Interviewer: The target is a bacterial YdhG-like domain-containing protein, with this sequence: MPAKKPTTIAQYVAAAPSAGRSHLKQIYAILKSVAPDAEETIKWNTPFFVEPRFVFAFAPFKAHCAFTPNAATLAHFQKELKAYKTTKNFLQVPYADEVPEDLIRRMAIHSLEVVTARDDDSFWKTDSEQVPQ

The starting design is a 77-residue minibinder: SEEEEAEELEERMIEVARAYGNYEALNLIEVLYTVMSVSFLARLLTELQNAGSDEALDAVMDKYMGEFRAYENSQDQ

A model of the two together, with the target as the first chain:
Amino acid sequence: MPAKKPTTIAQYVAAAPSAGRSHLKQIYAILKSVAPDAEETIKWNTPFFVEPRFVFAFAPFKAHCAFTPNAATLAHFQKELKAYKTTKNFLQVPYADEVPEDLIRRMAIHSLEVVTARDDDSFWKTDSEQVPQ
Amino acid sequence: SEEEEAEELEERMIEVARAYGNYEALNLIEVLYTVMSVSFLARLLTELQNAGSDEALDAVMDKYMGEFRAYENSQDQ
């Protein structure tokens, strides 16, 4: 059977190793419900939601999966995140643990609001060119 | 300091964005900025700055996403 790269996130999740497939399905369903109009794309073997820029991503690993909205969203939820494994930049969900669906939904909503509220794609501009928010 | 490193990294992201004019690359650098350390991103941006073509840019991104996956898999121990 020829090995083909998945071209949709739904295909990507269905083809994922069995250890994390259920977690990925749950996370994908949440993110799709939060951002139903976002462009779904796969780049460098990673599923992304884009509207009109990066909103959030997720990925499977050997024994955990990760959800990455952005560092600002992680900082915003830092008190609730104390109960979970995090790195500087993403939330880790071991496959042995339940997906924290309500928390991920609220984080995803926050990330979408932050991205949608930006007037332009100026995050790479110098401070002198950025308009204060 | 850490604040100074973050400002320098952001300025380098802007230089890379201007050099490539590539919205997809900017989206992915933002993802890696969100997920990885400052030192990882600095190495990534140096290689992107030196790439010189869309094919070389794609190869650099593949390399660094592969390193990210290997790092994450090693943390599952």

Where do they meet?

Designer: On a site rich in aromatic side chains. Binder helix 2 lies against target Trp44, Phe48, Phe54 and Trp124, while helix 4 and the tail run from target Trp44 to Phe61, Lys62, Ala63 and His64. All structures and binding outcomes here are computed, and none is measured. Each variant is built on the best design so far, the reference, and compared with it.

Interviewer: Binder Arg69 hydrogen-bonds to target Asn45 and Thr46, binder Glu72 to target His64, and both touch target Phe61. Will R69L/E72F let the binder engage more strongly?

Designer: No, less strongly, by prediction. No reliable pose emerges. Losing the hydrogen-bonding groups is a plausible cause.

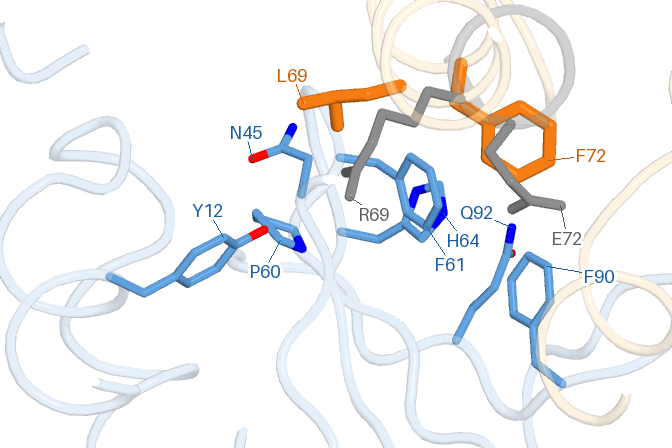
R69L/E72F near target Asn45, Phe61 and His64, with old side chains gray, new ones orange and target residues blue. These views use one predicted model apiece and draw its polar contacts as dashes; the text follows the consensus of the predictions, so the two can differ.

Interviewer: Binder Asn73 and Asp76 both bond to the backbone of target Lys62, and Asp76 also to target Ala63 and His64. How would N73M/D76T fare?

Designer: Likely worse than the reference, with an uncertain placement. Methionine cannot replace the amide's bond, and threonine may not reach all of aspartate's partners.

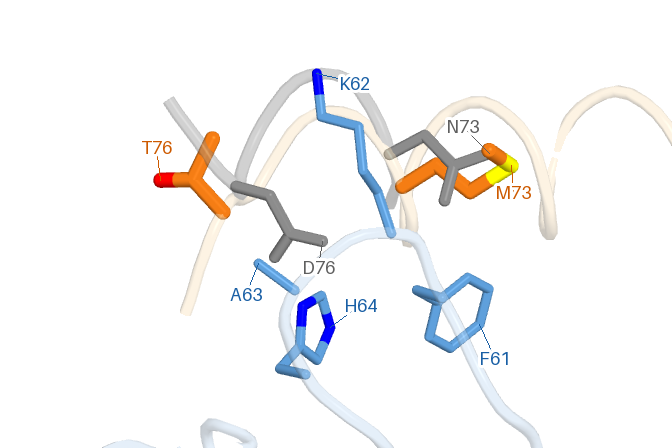
N73M/D76T laid onto the reference pose, near target Lys62, Ala63 and His64.

Interviewer: Does it bind better with R69H/N73I, which replaces the binder's links to target Asn45, Thr46 and Lys62?

Designer: No, predicted binding is worse. The pose is too doubtful to read, but histidine has less reach than arginine, and isoleucine's side chain cannot hydrogen-bond.

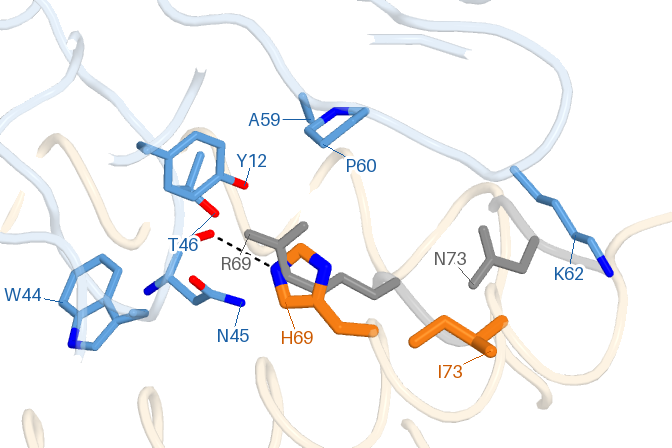
R69H/N73I near target Asn45, Thr46 and Lys62.

Interviewer: Binder Val38, in helix 3, has no steady contact, while Glu72 and Asn73 hold target His64 and Lys62. Is V38H/E72K/N73A beneficial, detrimental or neutral?

Designer: Detrimental, as modelled, and without a dependable pose. Reversing one charge and removing an amide may undo this polar patch, though no swap is isolated.

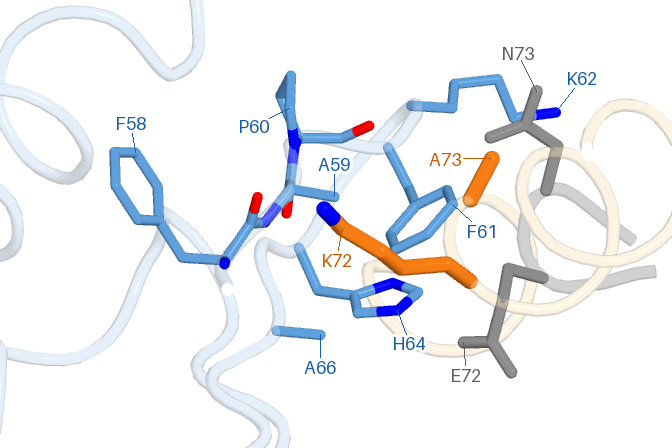
E72K/N73A laid onto the reference pose, near target Phe61, Lys62 and His64.

Interviewer: Will L26I/M36I/E72D strengthen the interaction?

Designer: Binder Leu26 rests on target Trp124, Met36 has no lasting contact, and Glu72 meets target Phe61 and His64. The variant is predicted to bind less strongly. Its placement is unresolved, but even conservative swaps alter branching and reach, which may matter here.

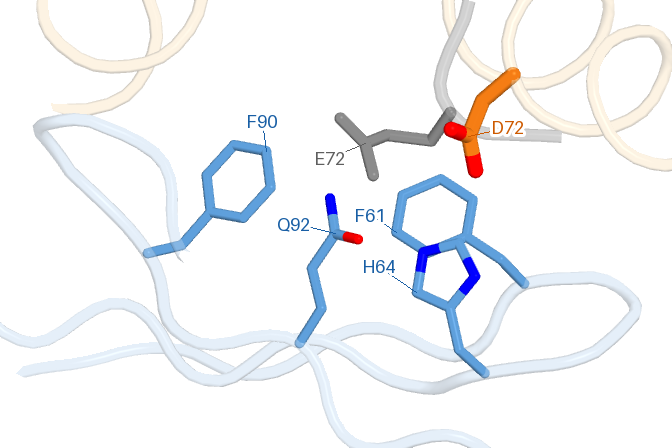
E72D near target Phe61, His64 and Gln92.

Interviewer: Binder Glu30 has no steady partner, unlike Glu72 and Asn73 at target His64 and Lys62. How would E30F/E72D/N73H compare?

Designer: Likely worse than the reference. With no trustworthy pose, I can only suspect disturbed helix 4 bonds or crowding by the new ring.

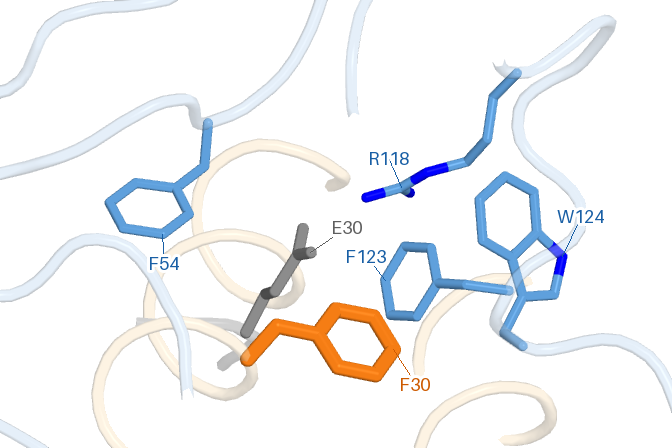
E30F laid onto the reference pose, near target Phe54, Phe123 and Trp124.

Interviewer: Binder Val31 lacks a stable contact, and Met61 lies against target Trp44. Is binding better with V31I/M61I?

Designer: No, it is computed to be worse, and the binder finds no clear position. Branched isoleucine may fit the tryptophan less well than flexible methionine.

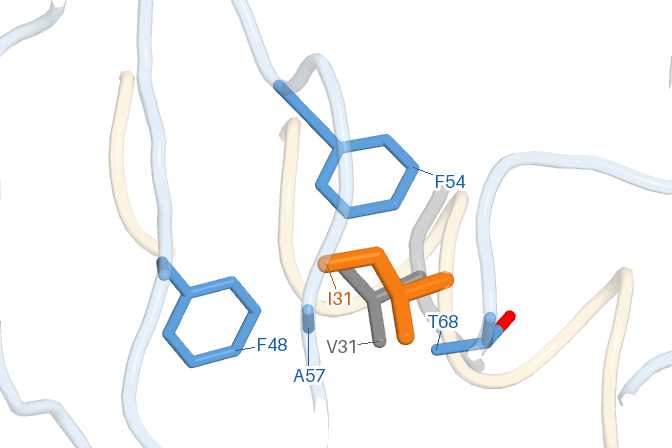
V31I laid onto the reference pose, near target Phe48, Phe54 and Thr68.

Interviewer: Binder Ile14 touches target Trp124, Asn27 touches target Phe54, and Ala19 has no regular partner. Which label fits I14L/A19S/N27D?

Designer: Neutral, by prediction, so the starting design remains the reference. Leu14 and Ser19 make no steady contact, and Asp27 stays on Phe54. Binder Glu72 gains a bond to target Gln92, perhaps offsetting the lost packing.

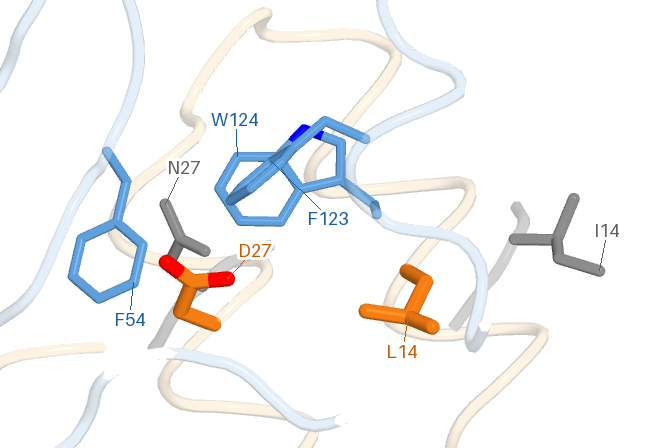
I14L/N27D near target Phe54, Phe123 and Trp124, with the old binder laid onto the new pose.

Interviewer: Binder Glu7 has no steady contact, Ile14 meets target Trp124, and Thr34 grazes target Lys88 and Asn89. Will E7K/I14M/T34S make it engage more strongly?

Designer: Yes, more strongly in the prediction, and this becomes the reference. Ser34 also brushes target Thr87, binder Val35 settles against that threonine, and Glu72 bonds to target Gln92. The smaller serine may let helix 2 sit closer. The contacts explain this only partly, since Met14 has no steady partner and Lys7 lies near the like charge of target Lys88.

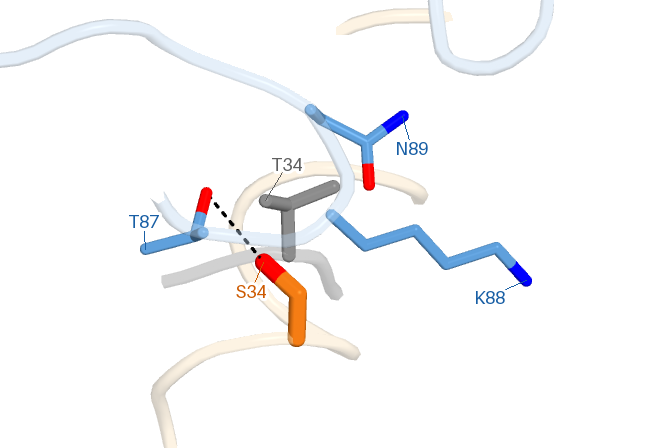
T34S near target Thr87, Lys88 and Asn89, with the old binder laid onto the new pose.

Interviewer: How would it fare with S34M/V35I/R69D?

Designer: Binder Ser34 skims target Thr87 through Asn89, Val35 touches target Thr87 and Phe90, and Arg69 now bonds to target Trp44's backbone. The variant likely fares far worse. No credible pose remains. Extra bulk could crowd helix 2, and aspartate cannot donate arginine's hydrogen bond.

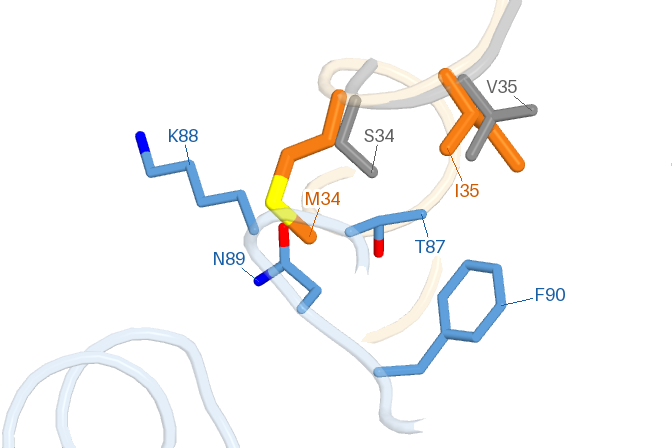
S34M/V35I laid onto the reference pose, near target Thr87, Asn89 and Phe90.

Interviewer: Binder Glu30 now bonds to target Asn89, and Glu72 to target His64 and Gln92. Does E30D/E72L improve binding?

Designer: No, predicted binding is about the same, so the reference stays. Asp30 keeps the Asn89 bond, forms a salt bridge with target Lys88 and touches Trp124. Leu72 gives up its predecessor's bonds and lies against target Phe61 and Phe90. Gains and losses may cancel.

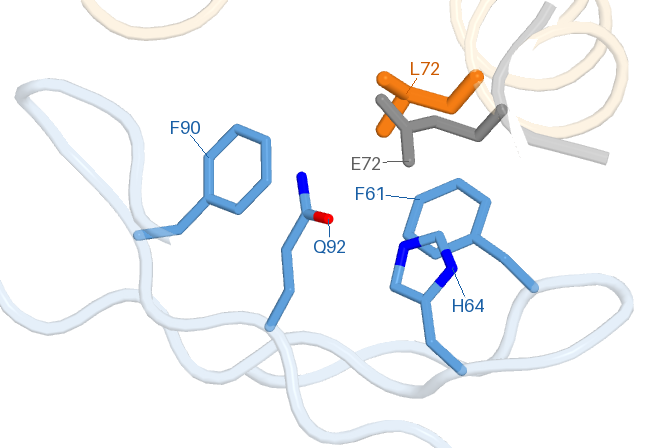
E72L near target Phe61, His64, Phe90 and Gln92.

Interviewer: How would you label E24L/N27E/E30Q?

Designer: Binder Glu24 forms a salt bridge with target Lys43 and touches Trp44 and Phe48, Asn27 meets target Phe54, and Glu30 bonds to target Asn89. The predicted effect is neutral, and the variant is not kept. Leu24 contacts Trp44, Phe48 and Phe54, Glu27 stays on Phe54, and Gln30 only brushes Asn89. Added packing may balance the lost bond.

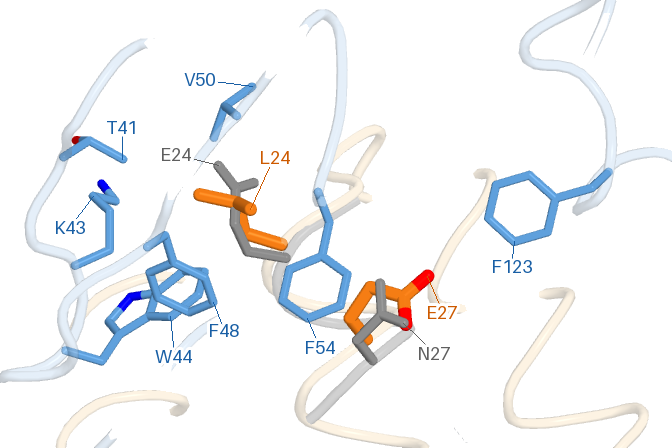
E24L/N27E near target Lys43, Trp44, Phe48 and Phe54.

Interviewer: Binder Val31 and Phe68 both touch target Phe90, Phe68 also meets target Phe61, and Gln77 has no steady contact. Will V31L/F68M/Q77R tighten the hold?

Designer: No, it is predicted to be far weaker. Leu31 keeps Phe90, Met68 retains only Phe61, and Arg77 finds no partner. The pose shifts, and binder Arg18 and Tyr23 lose contacts. Altered packing around Phe90 may be what moves it.

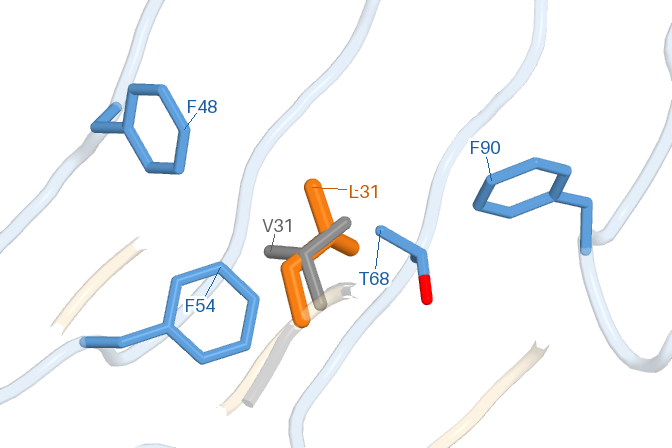
V31L near target Phe48, Phe54 and Phe90, with the old binder laid onto the new pose.

Interviewer: Binder Asn22, in a loop, rests on target Trp44, and Asn27 on target Phe54. How would N22Q/N27D do?

Designer: Likely on par with the reference, which stays. Gln22 only grazes target Lys43 and Trp44, while Asp27 keeps Phe54, suggesting that both swaps are tolerated.

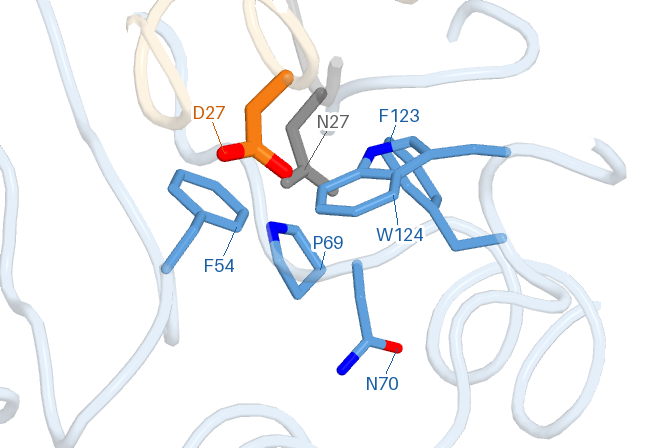
N27D near target Phe54, Phe123 and Trp124.

Interviewer: Binder Glu24 still pairs with target Lys43, and Asn27 touches target Phe54. Is binding better with just E24L/N27E?

Designer: Yes, better as modelled, and both swaps carry forward. Leu24 contacts target Lys43, Trp44, Phe48 and Phe54, and Glu27 reaches target Phe123 as well as Phe54. Binder Asp58 takes over the salt bridge to Lys43. Leucine probably suits this aromatic patch, and E30Q apparently masked the pair's benefit earlier.

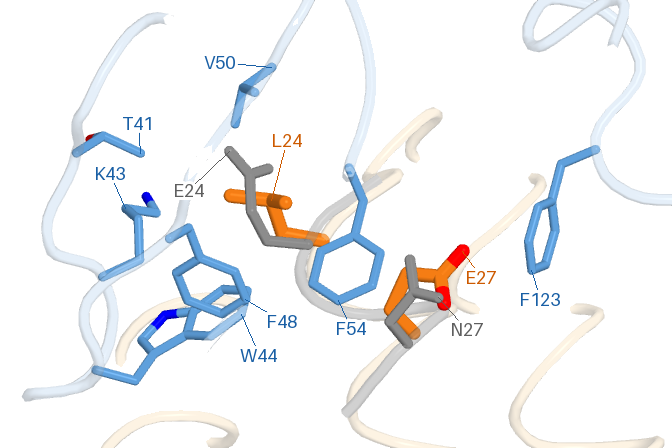
E24L/N27E near target Trp44, Phe48, Phe54 and Phe123.

Interviewer: Binder Tyr23 and Glu30 now only brush target Asp121 and Asn89, respectively, and Leu28 lies on target Trp44 and Phe48. Is Y23D/L28M/E30A beneficial, detrimental or neutral?

Designer: Beneficial, by prediction, making it the new reference. Asp23 bonds to target Phe54's backbone and touches Arg53 and Phe123. Met28 adds Phe54 to its contacts, Ala30 skims target Asn89 and Trp124, and binder Ser34 gains a bond to target Thr87. Helix 2 seems to fit more snugly, though no single swap can take the credit.

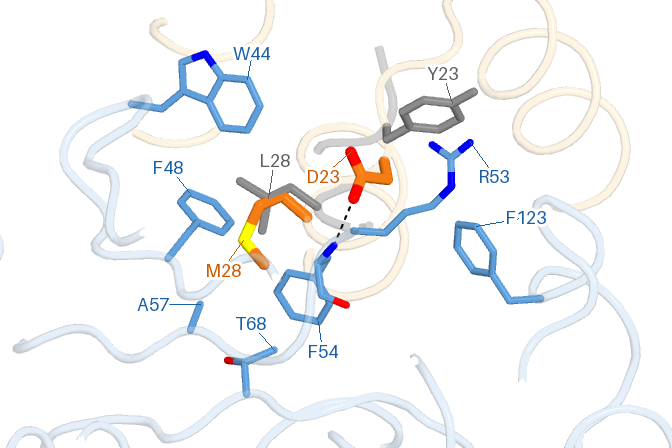
Y23D/L28M near target Trp44, Phe48, Arg53, Phe54 and Phe123.

Interviewer: Binder Leu24 now contacts target Trp44, Phe48, Val50 and Phe54, while Glu5 and Gly52 have no steady partners. Will E5L/L24E/G52S let it engage more strongly?

Designer: No, less strongly, the prediction says. Leu5 and Ser52 make no lasting contact. Glu24 regains the salt bridge to target Lys43 but loses Phe54, and binder Asp23 and Asp76 lose backbone bonds to target Phe54 and His64. That suggests packing matters more than charge pairing at position 24, although the other swaps could contribute.

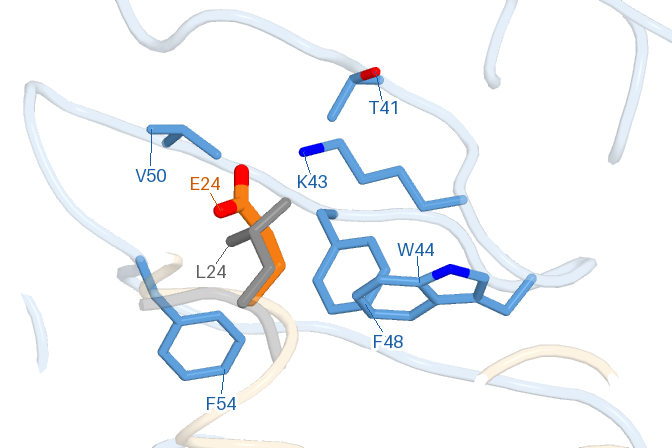
L24E near target Lys43, Trp44, Phe48, Val50 and Phe54.

Interviewer: Which design is best overall?

Designer: The one carrying E7K/I14M/Y23D/E24L/N27E/L28M/E30A/T34S. It is predicted to bind far better than the start, with a confidently modelled interface: SEEEEAKELEERMMEVARAYGNDLALEMIAVLYSVMSVSFLARLLTELQNAGSDEALDAVMDKYMGEFRAYENSQDQ

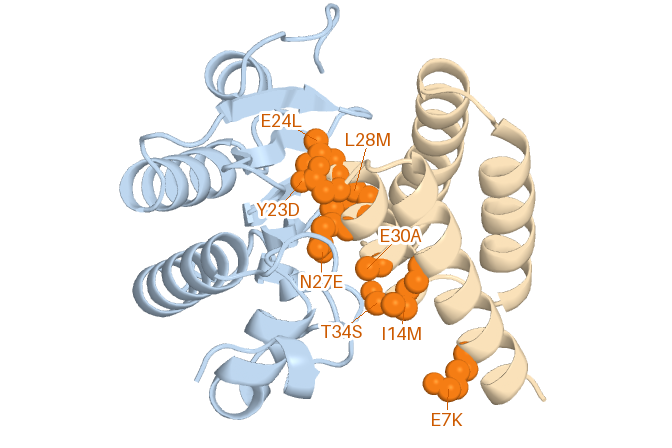
The final complex, with the target pale blue, the binder pale orange and side chains that differ from the start as orange spheres.

Interviewer: What does this target want from a binder?

Designer: The predictions favor a helix 2 that covers target Trp44, Phe48 and Phe54 with hydrophobic Leu24 and Met28. Beside them, binder Asp23 supplies a bond to the target backbone, and Leu26 and Glu27 reach target Phe123. Toward target Thr87 and Phe90, they favor compact side chains: binder Val31, Ser34 and Val35.

On helix 4 and the tail, they favor keeping Met61 and Met65 against target Trp44, aromatic Phe68 against target Phe61 and Phe90, and hydrogen-bonding Arg69, Glu72, Asn73 and Asp76, although Leu72 is tolerated alongside Asp30. They argue against replacing binder Arg69 or Asn73, or enlarging positions 31, 34 and 35. Every variant that does so is predicted to bind worse, though each carries several swaps.